# Reading an antibody interface with acylphosphatase

The target is an acylphosphatase from Parachlamydiales: MEHSSQDVYEMHAIVKGEVQGVGFRALTRYQAQGLGLRGTVRNLSDGTVEIYAQGSKQRLEELIQKLKEEALPGQIEEASIEYFPIEQCHDDFRILH

The starting binder is an antibody Fv: VH: EVQLVESGGGLVQPGGSLRLSCAASGFTFSIYGMNWVRQAPGKGLEWVSYINVYGNTIYYADSVKGRFTISRDNAKNSLYLQMNSLRAEDTAVYYCARIPSGLSFGRGLDHWGQGTLVTVSS VL: DIQLTQSPSSLSASVGDRVTITCQASQDIDNDLNWYQQKPGKAPKLLIYDATSLQTGVPSRFSGSGSGTDFTFTISSLQPEDIATYYCQQSSIRPPYTFGGGTKVEIK

This is the structural model for those sequences.
Amino acid sequence: MEHSSQDVYEMHAIVKGEVQGVGFRALTRYQAQGLGLRGTVRNLSDGTVEIYAQGSKQRLEELIQKLKEEALPGQIEEASIEYFPIEQCHDDFRILH
Amino acid sequence: EVQLVESGGGLVQPGGSLRLSCAASGFTFSIYGMNWVRQAPGKGLEWVSYINVYGNTIYYADSVKGRFTISRDNAKNSLYLQMNSLRAEDTAVYYCARIPSGLSFGRGLDHWGQGTLVTVSS
Amino acid sequence: DIQLTQSPSSLSASVGDRVTITCQASQDIDNDLNWYQQKPGKAPKLLIYDATSLQTGVPSRFSGSGSGTDFTFTISSLQPEDIATYYCQQSSIRPPYTFGGGTKVEIK
Repeated sequence: MEHSSQDVYEMHAIVKGEVQGVGFRALTRYQAQGLGLRGTVRNLSDGTVEIYAQGSKQRLEELIQKLKEEALPGQIEEASIEYFPIEQCHDDFRILH
Repeated sequence: EVQLVESGGGLVQPGGSLRLSCAASGFTFSIYGMNWVRQAPGKGLEWVSYINVYGNTIYYADSVKGRFTISRDNAKNSLYLQMNSLRAEDTAVYYCARIPSGLSFGRGLDHWGQGTLVTVSS
Repeated sequence: DIQLTQSPSSLSASVGDRVTITCQASQDIDNDLNWYQQKPGKAPKLLIYDATSLQTGVPSRFSGSGSGTDFTFTISSLQPEDIATYYCQQSSIRPPYTFGGGTKVEIK
């Protein structure tokens, strides 16, 4: 692992599609924990799922790739991803309600 | 079809004010961060401002900070730029642009409006 | 702020020529560099993101390379419709998302 990969960022993603009530939050937490990422995943009232994940850029990219690989065809209709500097760290990865 | 349509440009005197609008359609506006970018006549592109999906993380270029205010109304699929204390150097075509769609790591601005011209002149 | 220096500021080439444009960042920006095409009177169009990735629907004659501070944009075989000004842009984690000065490409 390169020294530069230790820089820690916060990813914010919003995912639209058949993503609520289908285990997508549990999948997200499972993959994020396996990558050592911290943050949250929650359902939003508009039917989307919001993900905040903190970690190296490389690990965040791996999370997104794993979610793309594990999603059913057509499950994800639309999404956006942004990265920001971290000012406050989470201590684990949680599903929020 | 993704569309972004700017409006509200025009001729204004130095020290004046103008409000630009950007109407979005063909995508779920509320889940995308948005940008304003401008281009003075015959010049290059200059990034102006960014606003996140909730309207609570906002950045400005130093050249406009304190004078311009970006905002959004997700219920109306609209992005705004309030421009106060306008100067001749603010003369430009103003574009709205959005961040990329999909589970993609690109941060390029993948869709742009046609632009609206602001002319600041006596 | 990160400064981007594009070279050259303009160039003329023949149809079929290989065209190369460079962009140098004042500090390491990893792969956070994008390339845009702008035709006169039109909005910019994203061609390349993350230094090397081709945007959907963009012809394969366009490519990007580099990382860190030195980036290259290439048109493998210039076509008449490629007459435009090309811009690099850094999109690192923090704004400002600075653009390069542009490179005007013309046909001889």

Binder residues are marked HC or LC for the heavy or light chain and numbered sequentially along each, rather than by an antibody scheme. Unmarked residues belong to the target.

The site spans the target's strands and a neighboring helix. The heavy chain follows the strand from E78 to F84 and reaches across to I14, K16 and E50, while its CDR-H3 loop lies against helical L60, E61, I64 and K68. The light chain meets K57 and a patch formed by Y9, Y83, F84 and P85.

Structures and effects on binding are all computational judgments of a modelled interface, not measurements. Each variant is made from the best design so far, called the parent, and compared with it.

## CDR-H1 and CDR-H2 on the strands

Is predicted binding gained or reduced with HC Y32R? Reduced. The parent's tyrosine hydrogen-bonds to E78 and rests against S80. Arginine might seem a natural partner for a glutamate, but the variant cannot be placed reliably on the target. A flexible, charged chain is probably a poor substitute for the flat ring and its hydroxyl.

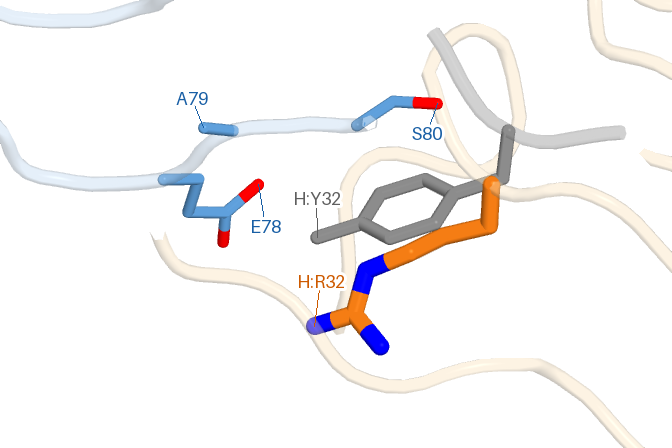
HC Y32R near E78, A79 and S80, with the old side chain in gray, the new one in orange and target residues in blue. Here and below, any dashes link polar atoms that lie close in one sampled model; only those that persist from model to model count as bonds in the text.

Which direction does modelled binding move with HC T28A? Sharply downward. This CDR-H1 threonine lies against K16 and hydrogen-bonds to both K16 and E78. With alanine, the modelled complex becomes uncertain. The likely loss is the hydroxyl, which can both donate and accept hydrogen bonds and so suits a spot between a base and an acid.

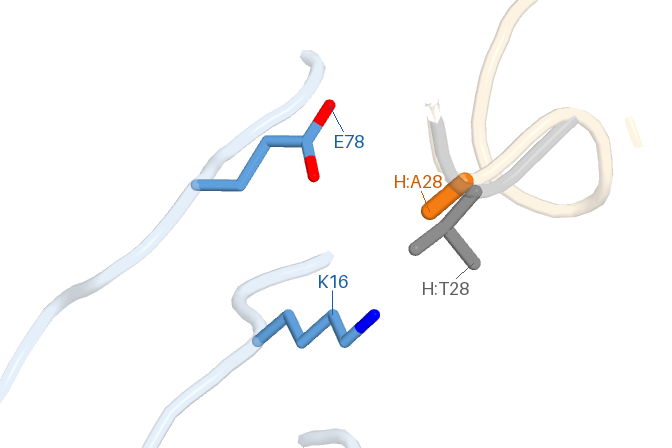
HC T28A with target K16 and E78.

Is it fair to say that HC Y54G outperforms the parent in predicted binding? No, it falls far short. The CDR-H2 tyrosine lies against E50 and hydrogen-bonds to it, whereas the glycine variant finds no dependable binding position. Removing the whole side chain presumably costs both surface contact and a polar anchor, and may loosen the loop.

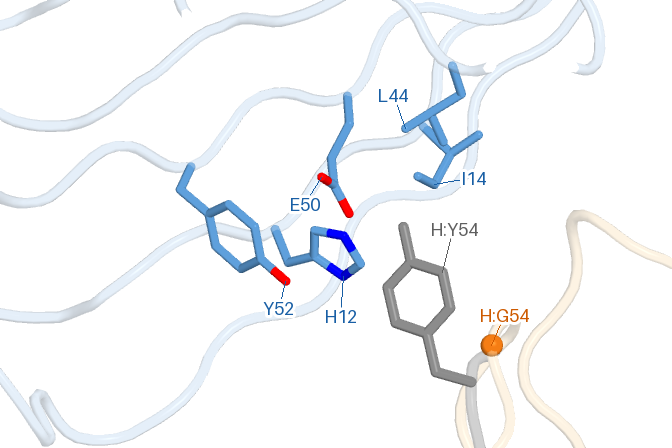
HC Y54G with target H12, I14, L44, E50 and Y52.

## The third loops and their surroundings

Could HC G106S give the binder a tighter hold? Yes, a tighter hold is predicted, and this variant becomes the parent. Neither residue at this CDR-H3 position touches the target steadily. Elsewhere, HC R107 settles against Y83, HC Y54 reaches H12, and the HC G33 backbone hydrogen-bonds to E82, although LC N31 loses its bond to K57. Serine is less flexible than glycine and may help by steadying the loop.

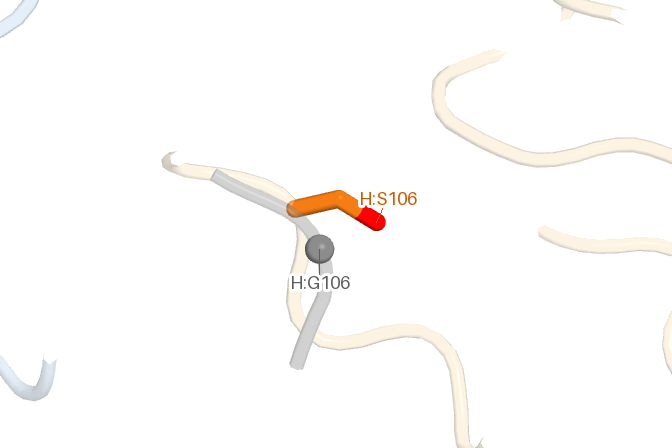
HC G106S, with no target residue close enough to be drawn.

Does HC T28P raise or lower predicted binding? It lowers it greatly. The threonine's hydrogen bonds to K16 and E78, including one through its backbone, give way to an uncertain complex. Proline has no backbone NH and, like alanine, no hydroxyl, so both results point toward a need for hydrogen bonding here.

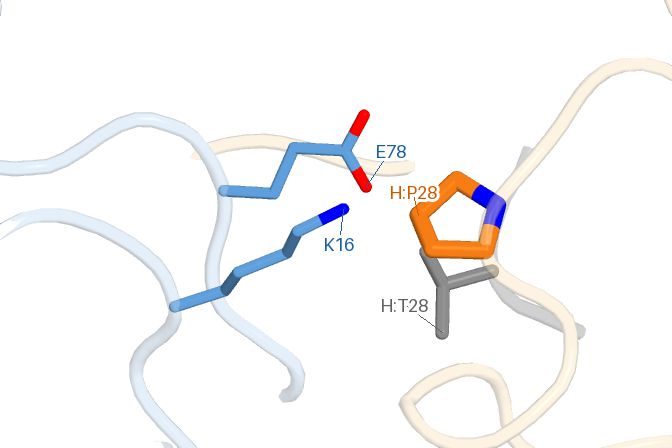
HC T28P with target K16 and E78.

Where does modelled binding go with HC S101Y? Steeply down. The CDR-H3 serine only grazes A79, and the tyrosine variant has no trustworthy placement. Next door, HC G102 pairs backbone to backbone with A79, and a bulky ring may obstruct that close approach. A faint contact need not mean spare room.

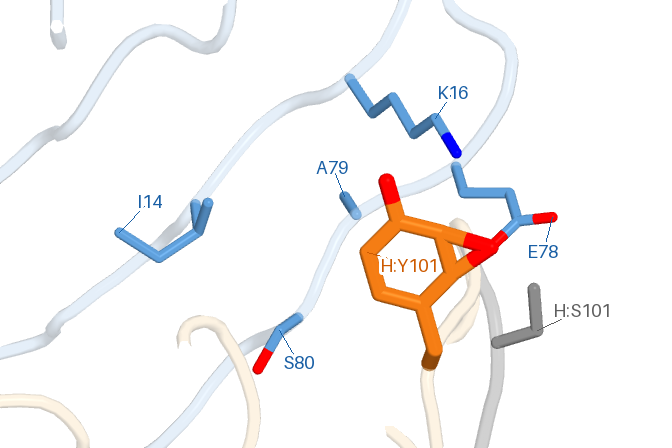
HC S101Y with target I14, K16, E78, A79 and S80.

Is HC I99V expected to outperform the parent? No, it underperforms by a wide margin. The CDR-H3 isoleucine presses against E82, and with valine the model no longer settles on a clear arrangement. Valine is just one carbon smaller, which suggests that an exact fit matters, either against the target or in supporting the loop.

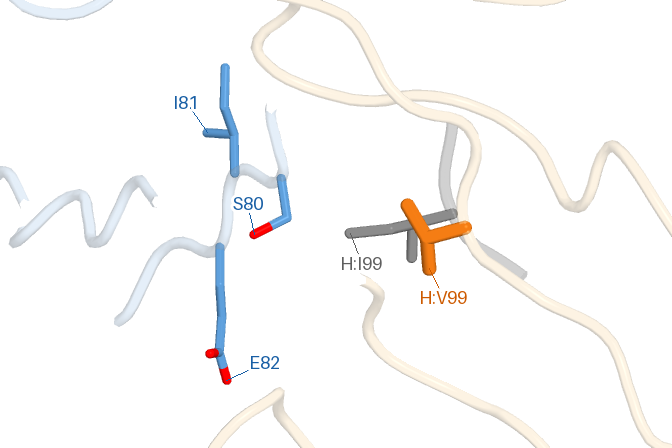
HC I99V with target S80, I81 and E82.

Could LC R94K tighten the predicted grip? No, the grip is much looser. This CDR-L3 arginine merely brushes P85, yet the lysine variant cannot be positioned with confidence, despite keeping the positive charge. The target contacts do not explain so large a change.

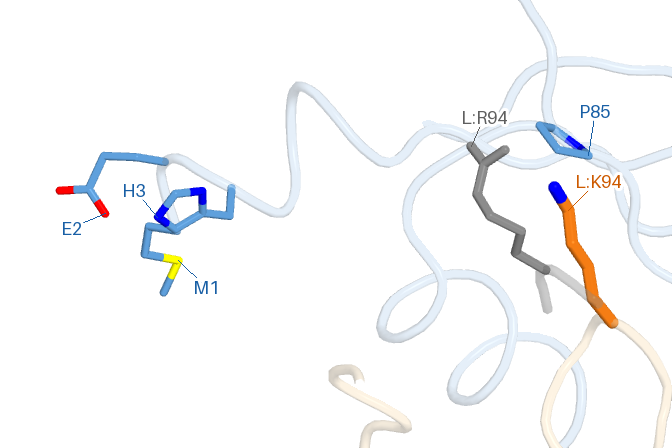
LC R94K with target M1, E2, H3 and P85.

## The flanks of CDR-H2 and CDR-H3

Is computed binding gained or reduced with HC T57R? Gained, by a large margin, and the edit joins HC G106S in the parent. The CDR-H2 threonine has no lasting contact with the target. Arginine forms salt bridges with E10 and E87, lies along F84 and E87, and hydrogen-bonds to the P85 backbone.

HC Y50 and HC Y59 also close against F84, and LC D30 pairs with K57, while the HC G33 bond to E82 disappears. Arginine probably suits this spot because its long stem can cover an aromatic ring while its charged tip reaches the acids.

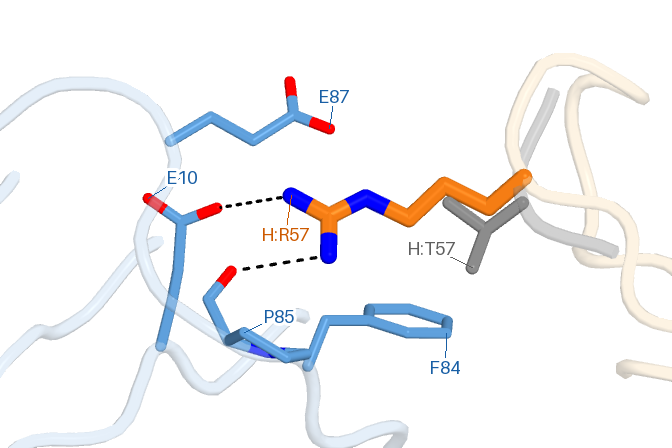
HC T57R with target E10, F84, P85 and E87.

Which way does predicted binding move with HC S104V? Upward, so this edit is carried forward too. The CDR-H3 serine lightly touches I64 and I81, and valine only skims I81. Around it, HC L103 gains contact with I81 and HC I31 with S80, while LC D30 loses its salt bridge to K57. The branched side chain may favor a better-seated loop, since its own contacts explain little.

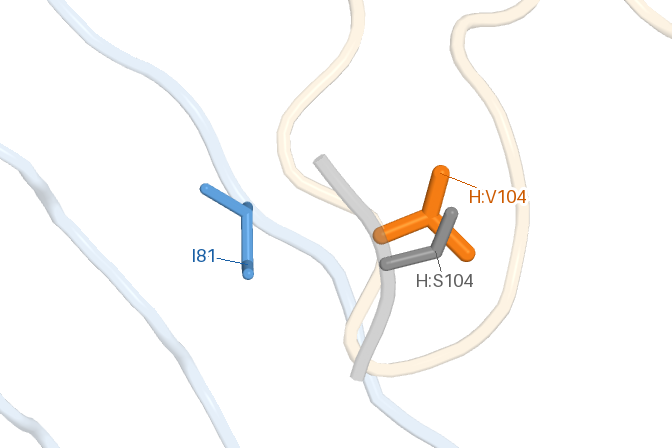
HC S104V with target I81.

## CDR-L1 at the edge of the site

Does LC D30R outperform the parent in modelled binding? No, the two are on par, and the parent stays. The aspartate now only glances off K57, whereas arginine makes a salt bridge with D7. LC D50 also pairs with K57, but HC I31 loses contact with S80 and HC R57 loses its bond to P85. These changes may offset one another, and exposed ion pairs often add little.

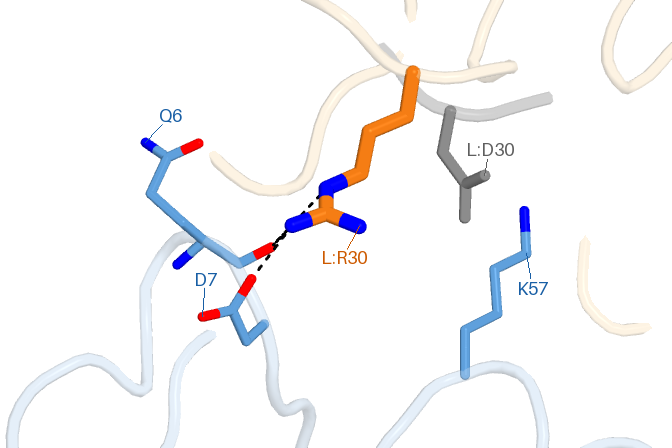
LC D30R with target Q6, D7 and K57.

Could LC D30G give a firmer hold? No, the predicted hold stays similar, and the edit is not kept. Glycine gives up the faint contact with K57 and makes no steady one of its own. With aspartate, arginine and glycine all faring alike, this position appears to contribute little.

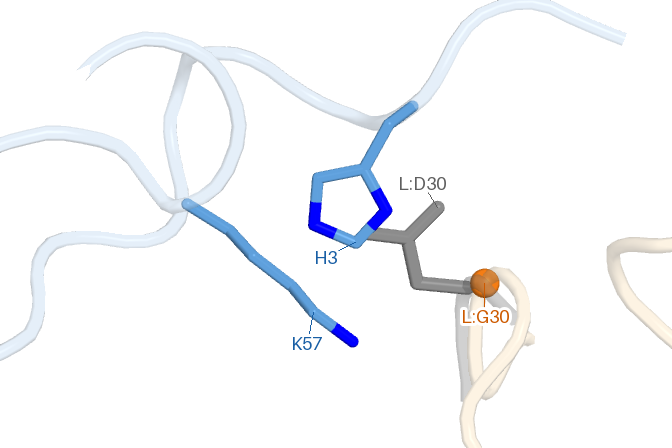
LC D30G with target H3 and K57.

## The heavy chain along the E78 to F84 strand

Does HC Y32E add to predicted binding or take from it? It takes a great deal away. Tyrosine hydrogen-bonds to E78 and lies against both E78 and S80, while glutamate keeps only a trace of contact with S80. CDR-H2 suffers too, as HC N52 leaves F84, HC V53 loses its backbone bond to E82, and HC R57 loses its bond to P85. Repulsion from E78 may contribute, but arginine also fares worse here, so the missing ring and hydroxyl are the likelier common cause.

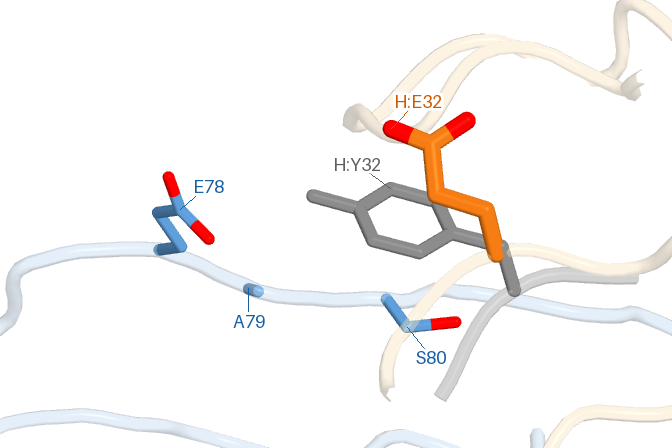
HC Y32E with target E78, A79 and S80.

In which direction does HC V53I move computed binding? It stays about flat, so valine remains. Isoleucine keeps this CDR-H2 position's backbone hydrogen bond to E82 and adds contact with H12 and I14. There seems to be room for the extra carbon, but more contact does not automatically make a better design.

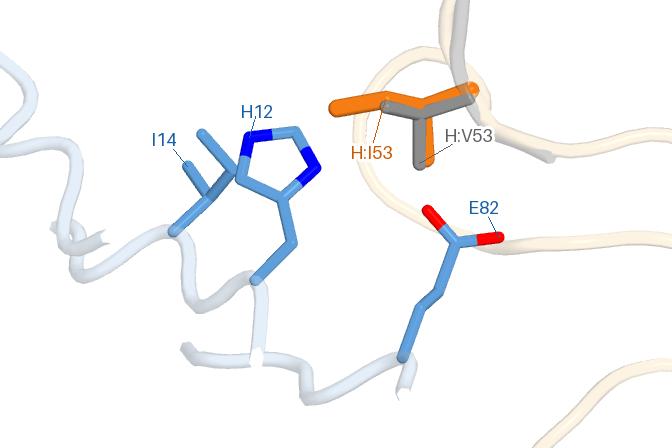
HC V53I with target H12, I14 and E82.

Is HC Y59I predicted to bind better than the parent? No, it binds less well in the model. The CDR-H2 tyrosine rests against F84, whereas isoleucine makes no steady target contact. The contacts of HC N52 with F84, HC I31 with S80 and HC R57 with the P85 backbone go as well. The shorter side chain probably cannot reach F84 as the ring does.

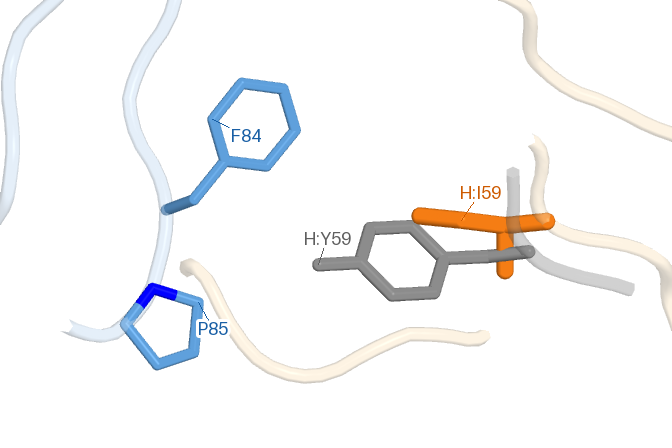
HC Y59I with target F84 and P85.

## Around K57 and E82

Could LC D32E strengthen the modelled hold? No, it is much the same, and the parent is unchanged. Both acids form a salt bridge from CDR-L1 to K57, and the longer glutamate also hydrogen-bonds to Y9 and Y83 and leans on Y83. HC R107 gains a hydrogen bond to Y83, and HC F105 replaces HC L103 against I64. The shared salt bridge may be what matters, since the additions bring no clear benefit.

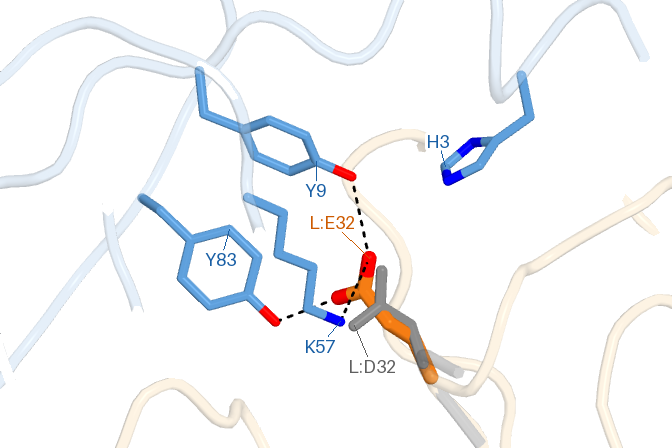
LC D32E with target H3, Y9, K57 and Y83.

Is predicted binding gained or reduced with LC N31D? Neither, so asparagine stays. Its hydrogen bond to K57 becomes a salt bridge, and LC D30 also pairs with that lysine. However, the new aspartate sits close to the negatively charged E61, and attraction and repulsion plausibly cancel.

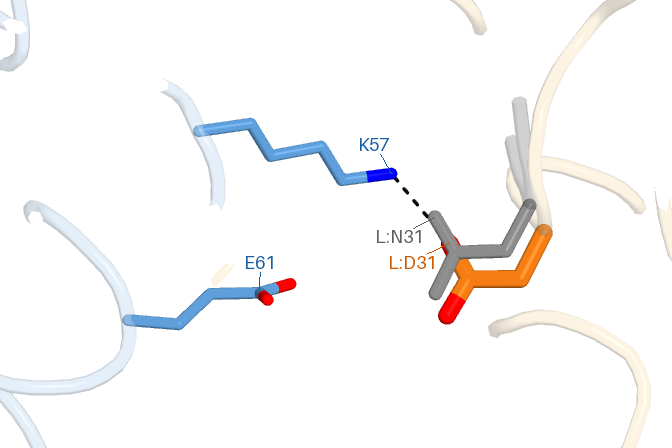
LC N31D with target K57 and E61.

Which direction does modelled binding take with HC G33K? Far downward. The CDR-H1 glycine just touches E82, and lysine hydrogen-bonds to the I81 backbone without pairing with that acid. HC T28 loses its backbone bond to E78, and HC I31 comes away from A79 and S80. HC Y54, HC L103 and HC F105 gain contacts with I14, I76 and I64 respectively, but these do not compensate. The long side chain likely pushes CDR-H1 off the strand.

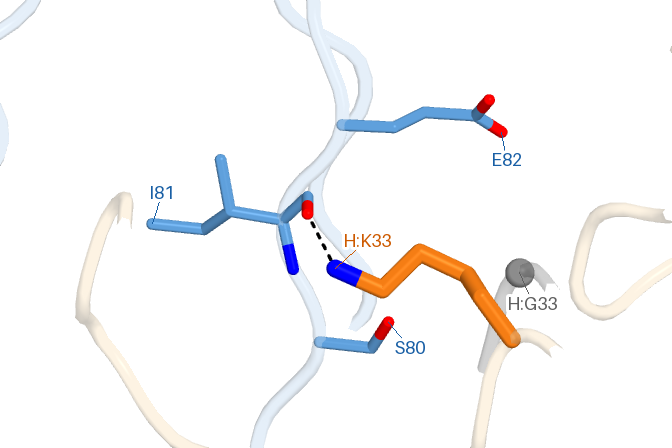
HC G33K with target S80, I81 and E82.

## The assembled interface

The best design carries HC T57R + HC S104V + HC G106S, and its confidently modelled interface is predicted to bind far better than the start.

Its sequence is: VH: EVQLVESGGGLVQPGGSLRLSCAASGFTFSIYGMNWVRQAPGKGLEWVSYINVYGNRIYYADSVKGRFTISRDNAKNSLYLQMNSLRAEDTAVYYCARIPSGLVFSRGLDHWGQGTLVTVSS VL: DIQLTQSPSSLSASVGDRVTITCQASQDIDNDLNWYQQKPGKAPKLLIYDATSLQTGVPSRFSGSGSGTDFTFTISSLQPEDIATYYCQQSSIRPPYTFGGGTKVEIK

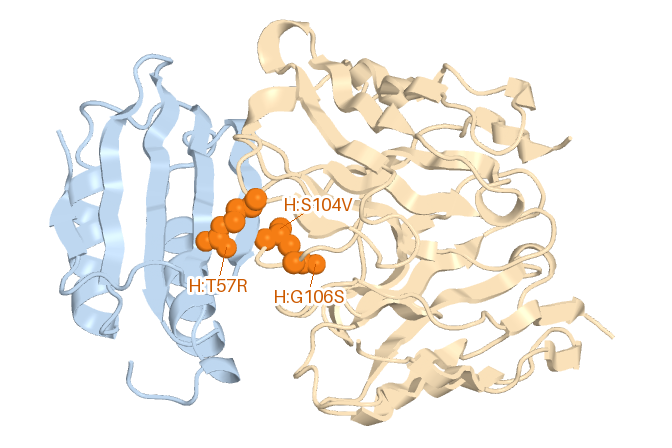
The whole final complex, with the target in pale blue, the binder in pale orange and the side chains that differ from the start as orange spheres.

## What this target wants

The predictions favor a binder that follows the E78 to F84 strand closely. Near K16 and E78, they favor hydroxyl-bearing side chains, with threonine at HC 28 and tyrosine at HC 32. They also favor tyrosine at HC 54 for E50, tyrosine at HC 59 for F84, and isoleucine at HC 99 against E82. The clearest gain comes from arginine at HC 57, whose length and charge match E10, F84 and E87.

In CDR-H3, valine at HC 104 and serine at HC 106 are favored, apparently for their effect on the loop. HC L103 and HC F105 cover the hydrophobic surface between helix and strand, and LC I93 meets Y9, F84 and P85, though no variant tests these three. Around K57, either acid serves at LC 32, and the edits at LC 30 and LC 31 make little difference.

The predictions argue against bulk at HC 33 or HC 101, a charge of either sign at HC 32, and trimming the side chains that meet the strands. Even conservative swaps call for care, since valine at HC 99 and lysine at LC 94 both bring large predicted losses.